# A nanobody against a Streptomyces carrier domain

A lone phenylalanine was the only aromatic residue at the binding site, among leucines, prolines and many acidic side chains. The target was a carrier domain-containing protein from Streptomyces, possibly a single domain of it, and the binder was a nanobody.

Target sequence: MTTHVDEARADLAAKVIRSLEVVLRKDLAEATAQTKLFEELGLDSTSVLELLMTLEDDHGIEIDPETLEPEHLETVGAVCAFIEASAGPGAAG

Starting nanobody: EVQLVESGGGLVQAGGSLRLSCAASGFISDNDVFGWYRQAPGKQRVVVASITYEGTPYYSNSVKGRFTISRDNAKNTVYLQMNSLKPEDTAVYYCAKLSVLGLLGLLDMNFYWGQGTQVTVSS

Predicted structure:
């Protein structure tokens, strides 16, 4: 029942982590859903916009910045949850 | 209060060019990043280009080589030169400013938006 949702979330998390690696120019092999983007990875205002562009360009993930709140960028998992909520239930990667 | 006013949109044939301007007023800091976003009919608003205070640009793949973002810090104005326009570029274009401040584990993030300017590219 939840197996396909669990796989989709894990796949999304991998895409988010790969995009963060590109933007931050860092190897993030130890990153998890709980990894904190600002406090642990050093994301800033420049890298936020680069992250949004990289998600769209590399993975086809569109994010509406008008609905983006700081809580959505707290952790890798929070980003994933926000993307899923923004794209609606039918978004497939 | 931060205000962003876009201009320069219009109707243009495919292959043509337009230059968008965004005049910013109010408080602007070195940590602020300006960007151009667009919203095509039935789609979410997405970032097209951004530029740091120092002038470092970044572009989505869909516009690389065709669009150029620039800024004039003396005028607090950001520009988007759009060349080789395609019907797919048809959208409302928004200027935006992003401010991000993290203090003691508390993240504060604010987008400031202009009113938008319509760009229509006919084939």

All structures and outcomes here were computed from predicted interfaces, not measured. Residues were numbered sequentially along each chain, not by an antibody scheme. Each design added a binder mutation to the incumbent, the best design so far, and was compared with it.

## 1. Asparagine 31 to aspartate

In CDR1, Asn31 made a backbone hydrogen bond to the target's Ser45. With aspartate, predicted binding was essentially unchanged, and the starting design stayed the incumbent. The bond persisted, probably because it did not depend on the side chain.

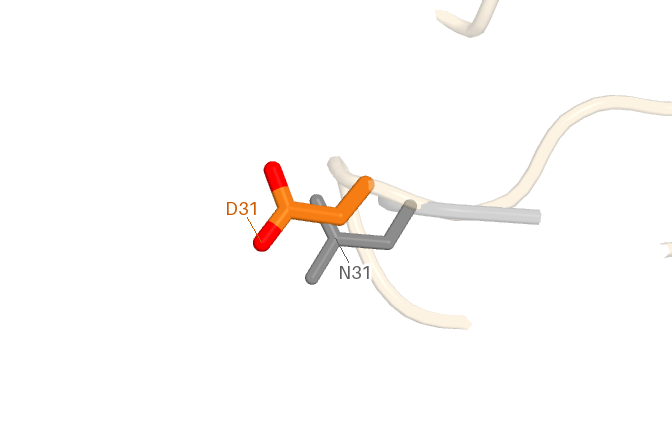
Asparagine 31 to aspartate, old side chain gray and new orange, with no target residue (blue in other close-ups) near enough to draw. In every panel, a dashed line is a polar contact in that particular model; only those that persist from model to model count as bonds in the text.

## 2. Methionine 109 to histidine

Met109 in CDR3 nestled against the target's Leu68, Glu69, Pro70 and Leu73. The histidine design ranked lower and was dropped. It could not be placed reliably, but a rigid, polar ring may have suited this largely nonpolar patch less than flexible methionine did.

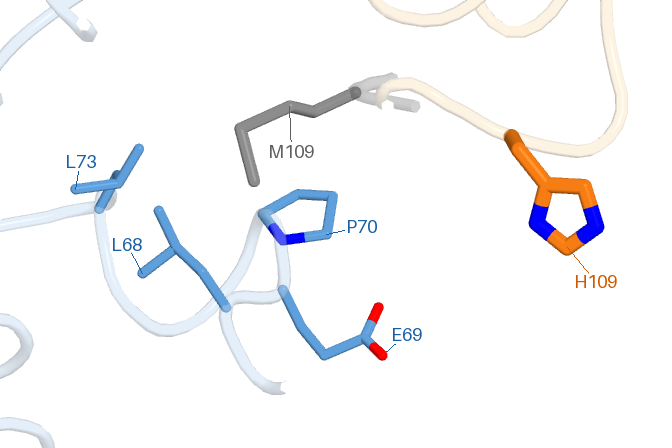
Methionine 109 to histidine, overlaid on the incumbent's pose, with target Leu68, Glu69, Pro70 and Leu73.

## 3. Leucine 98 to glutamate

Leu98, also in CDR3, lay against Ser45, Val48 and Leu49 on a target helix. Predicted affinity decreased sharply, and leucine stayed. No dependable binding geometry emerged; burying a charge where an aliphatic side chain had fitted was probably costly.

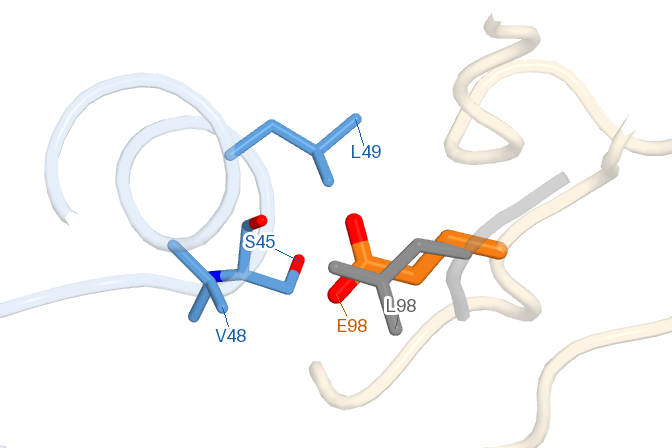
Leucine 98 to glutamate, beside target Ser45, Val48 and Leu49.

## 4. Methionine 109 to tyrosine

Tyrosine replaced the CDR3 methionine that touched target Leu68, Glu69, Pro70 and Leu73. This design underperformed in silico and was set aside. Its pose was uncertain, though, as with histidine, a stiff ring bearing a polar group may have fitted poorly.

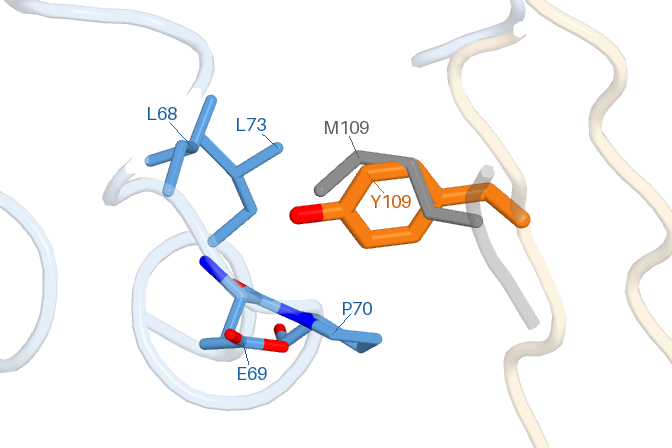
Methionine 109 to tyrosine, with target Leu68, Glu69, Pro70 and Leu73.

## 5. Aspartate 30 to alanine

Asp30 in CDR1 had no consistent contact with the target. The alanine design ranked about level with the incumbent and was not adopted. Ala30 found no partner either, suggesting that this charge mattered little, even with an acidic target.

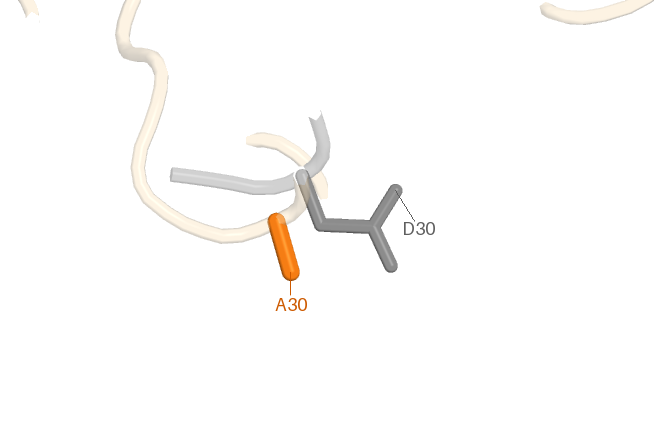
Aspartate 30 to alanine, with no target residue close enough to show.

## 6. Serine 50 to glutamate

The small Ser50 of CDR2 rested on the target's Leu49. Glutamate reduced predicted binding, so serine was retained. The model settled on no clear arrangement. A longer, charged side chain may have crowded Leu49 or been repelled by the target's nearby Glu50.

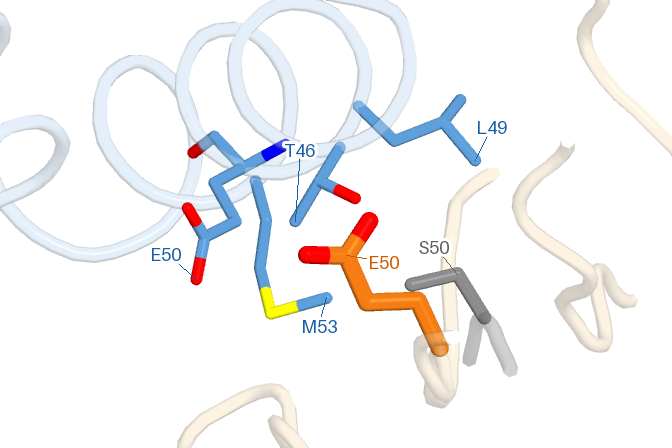
Serine 50 to glutamate, among target Thr46, Leu49, Glu50 and Met53.

## 7. Leucine 98 to tryptophan

This mutation enlarged the CDR3 residue facing target Ser45, Val48 and Leu49. The design was expected to be a much weaker binder and was discarded. Its contacts could not be assigned confidently. Tryptophan is also hydrophobic, so the position seemed to demand a particular size and shape as well.

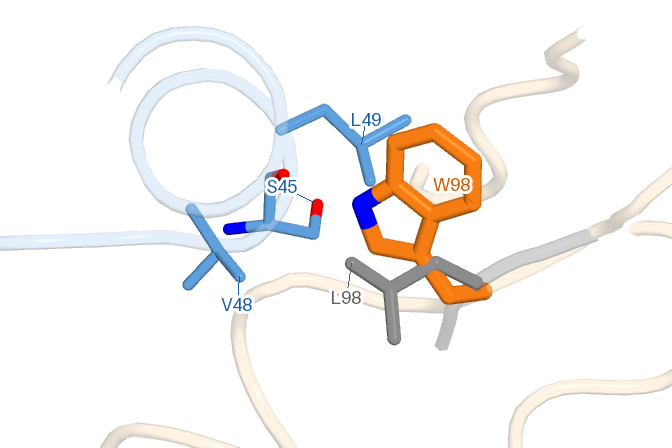
Leucine 98 to tryptophan, overlaid on the incumbent's pose, with target Ser45, Val48 and Leu49.

## 8. Phenylalanine 111 to tryptophan

Phe111 in CDR3 bridged the target's Leu49 and Pro65. Predicted affinity held roughly steady, and the incumbent stood. Trp111 kept those partners and reached target Leu52, while the binder's Arg45 stopped packing against target Glu66. The larger ring was apparently accommodated, with gain and loss perhaps cancelling.

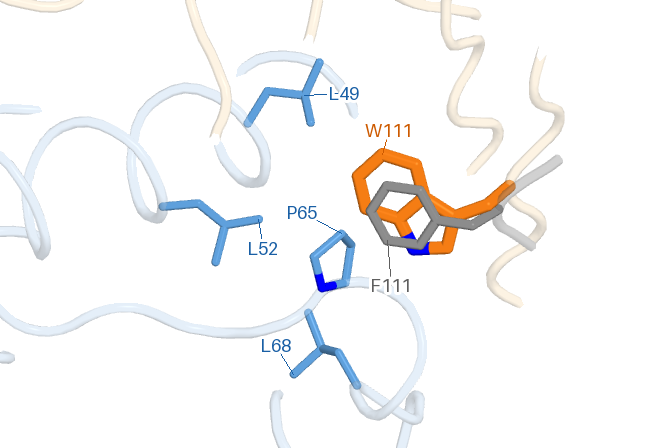
Phenylalanine 111 to tryptophan, with target Leu49, Leu52, Pro65 and Leu68.

## 9. Valine 33 to leucine

Val33 in CDR1 sat against the target's Ser45, Thr46 and Leu49. Leucine ranked lower and was not kept. No trustworthy pose was obtained, but the space beside the helix may have been too tight for a longer side chain.

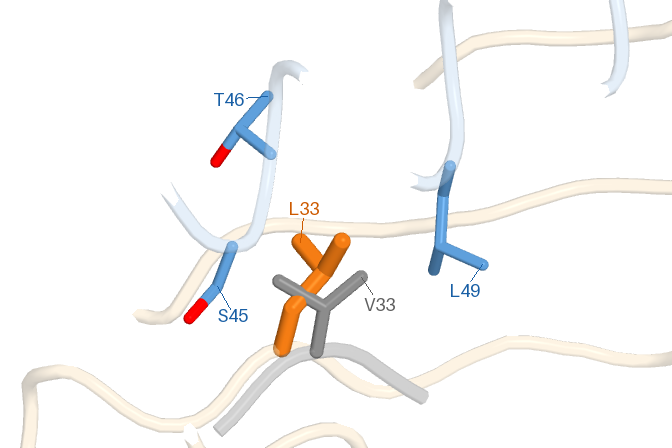
Valine 33 to leucine, beside target Ser45, Thr46 and Leu49.

## 10. Leucine 101 to valine

Leu101 belonged to CDR3 but made no lasting target contact. The mutation left predicted binding about the same and was not carried forward. Val101 likewise stayed unengaged, which probably explained the indifference.

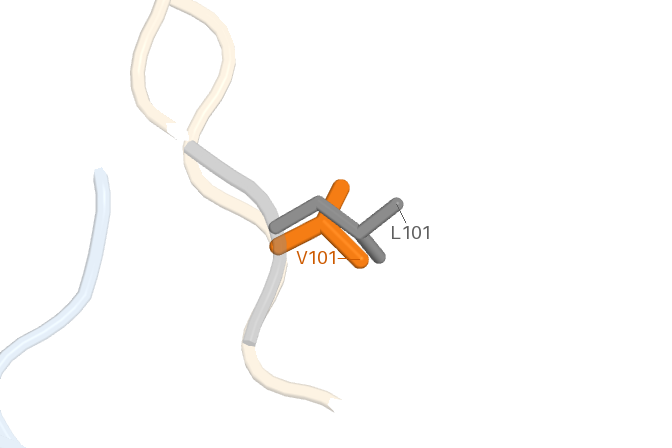
Leucine 101 to valine, with no target residue within drawing range.

## 11. Phenylalanine 34 to isoleucine

Phe34 in CDR1 only grazed the target's Leu49. The isoleucine design performed on a par with the incumbent in silico and did not replace it. Ile34 had no regular target contact. A backbone hydrogen bond appeared between the binder's Leu98 and target Ser45, without evident benefit.

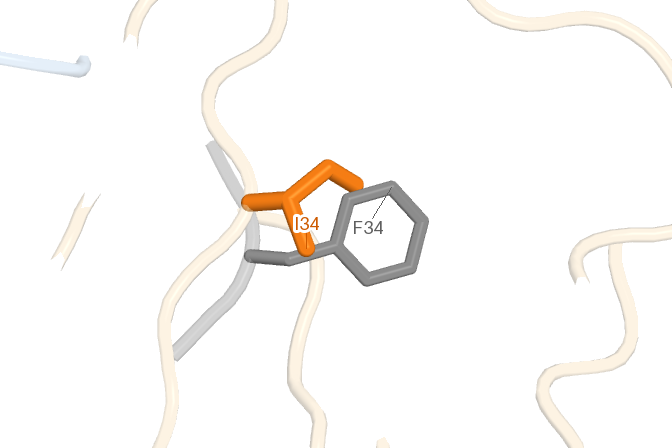
Phenylalanine 34 to isoleucine, with no target residue near enough to appear.

## 12. Threonine 52 to asparagine

Thr52 in CDR2 leaned on the target's Thr46. With asparagine, the design ranked far higher and became the incumbent. Asn52 touched the same threonine, so the contacts did not explain the gain. An amide without threonine's branching near the backbone may simply have fitted this polar spot better.

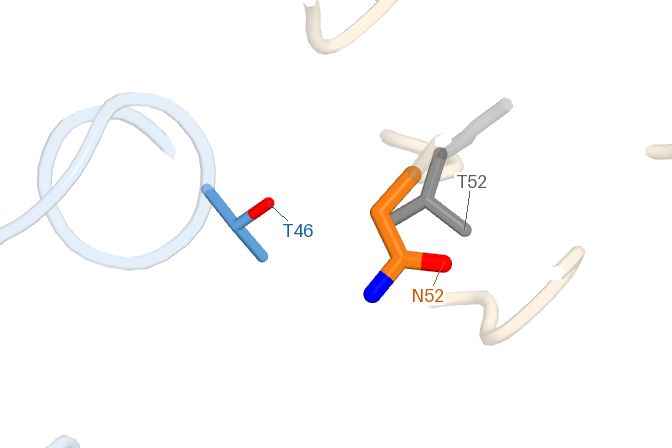
Threonine 52 to asparagine, next to target Thr46.

## 13. Glycine 102 to leucine

In the incumbent, now carrying Asn52, Gly102 of CDR3 had no stable contact with the target. Leucine improved predicted binding, and this design took over. Leu102 lay against target Phe38 and Glu39, and the binder's framework Tyr37 gained contact with target Leu49. Covering more of the aromatic ring with a nonpolar side chain was the likely benefit.

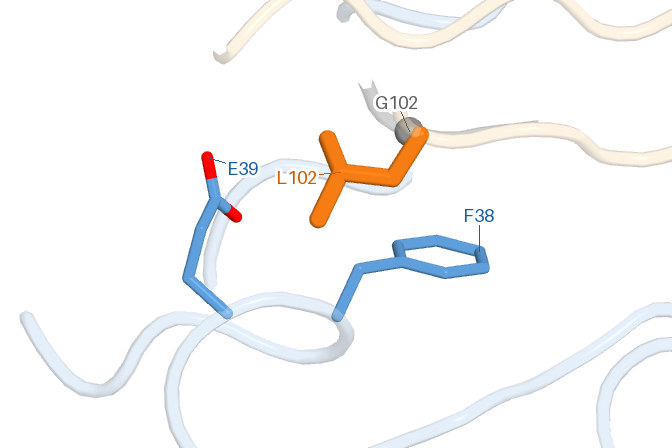
Glycine 102 to leucine, with target Phe38 and Glu39.

## 14. Phenylalanine 111 to methionine

Methionine took the place of the CDR3 ring spanning target Leu49 and Pro65. Predicted affinity decreased steeply, and phenylalanine remained. Met111 only brushed those residues. Since tryptophan had been tolerated, a broad aromatic surface seemed necessary to fill this space.

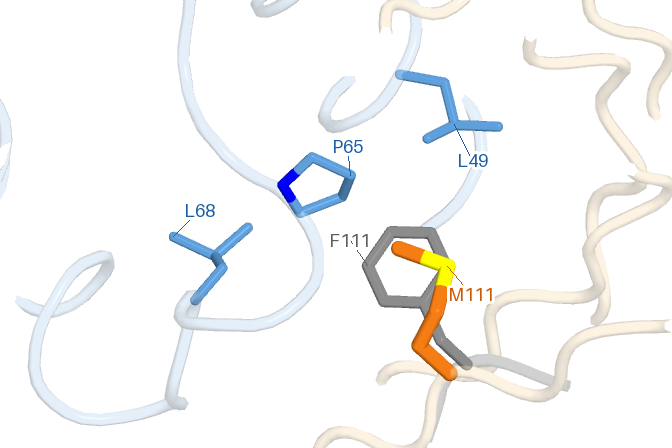
Phenylalanine 111 to methionine, with target Leu49, Pro65 and Leu68.

## 15. Leucine 98 to proline

Proline was placed in CDR3 where leucine met target Ser45, Val48 and Leu49. The design underperformed badly in silico and was rejected. Pro98 still touched Ser45 and Leu49 but not Val48. Hydrogen bonds from binder Asn31 to target Ser45 and from binder Tyr58 to target Thr54 disappeared, as did contact between binder Ser60 and target Met53. Proline's shorter reach and constrained backbone may have unsettled the wider interface.

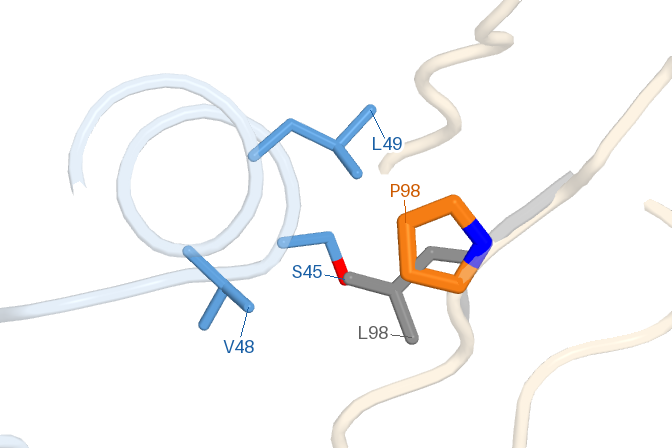
Leucine 98 to proline, beside target Ser45, Val48 and Leu49.

## 16. Leucine 98 to serine

Serine replaced the same CDR3 leucine opposite target Ser45, Val48 and Leu49. Predicted binding was greatly reduced, leaving the incumbent in place. Ser98 made only glancing contact with Ser45 and Leu49. The binder's Tyr37 and Phe111 also lost target Leu49, although its Gln44 gained a hydrogen bond to the backbone of target Asp64. A small polar residue probably left the leucine-shaped space unfilled.

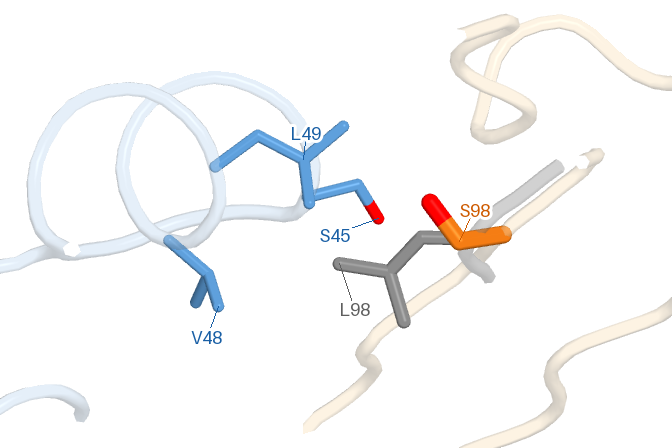
Leucine 98 to serine, with target Ser45, Val48 and Leu49.

## The final design and what the predictions favored

The best design combined threonine 52 to asparagine with glycine 102 to leucine. It ranked far higher than the starting nanobody, and its interface was predicted with moderate confidence.

Final sequence: EVQLVESGGGLVQAGGSLRLSCAASGFISDNDVFGWYRQAPGKQRVVVASINYEGTPYYSNSVKGRFTISRDNAKNTVYLQMNSLKPEDTAVYYCAKLSVLLLLGLLDMNFYWGQGTQVTVSS

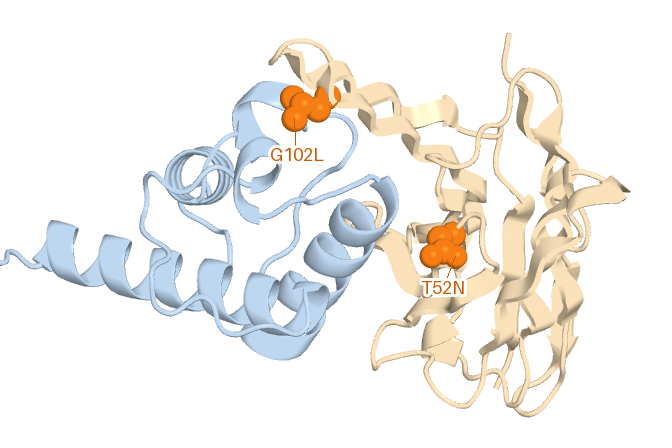
The final complex, target pale blue and binder pale orange, with the binder's Asn52 and Leu102 side chains as orange spheres.

The predictions favored a closely fitted, mostly nonpolar surface around the target's Leu49. On the binder, that meant leucine at 98, an aromatic ring at 111, and compact residues such as Val33 and Ser50. Flexible Met109 suited the patch from target Leu68 to Leu73. Asparagine was preferred at 52, against target Thr46, and leucine at 102, where it joined the binder's Val100 and Leu107 around target Phe38.

Polar contacts completed the modelled interface, though these binder positions were not varied: Arg45 formed a salt bridge with target Glu66, Tyr58 a hydrogen bond with target Thr54, and Asn61 a backbone hydrogen bond with target Asp57.

The mutations at binder positions 30, 31, 34 and 101 made little difference. The predictions argued against polar rings at 109, glutamate at 50 and leucine at 33, and most strongly against giving up the ring at 111 or exchanging Leu98 for a charged, bulky, small or backbone-constraining residue.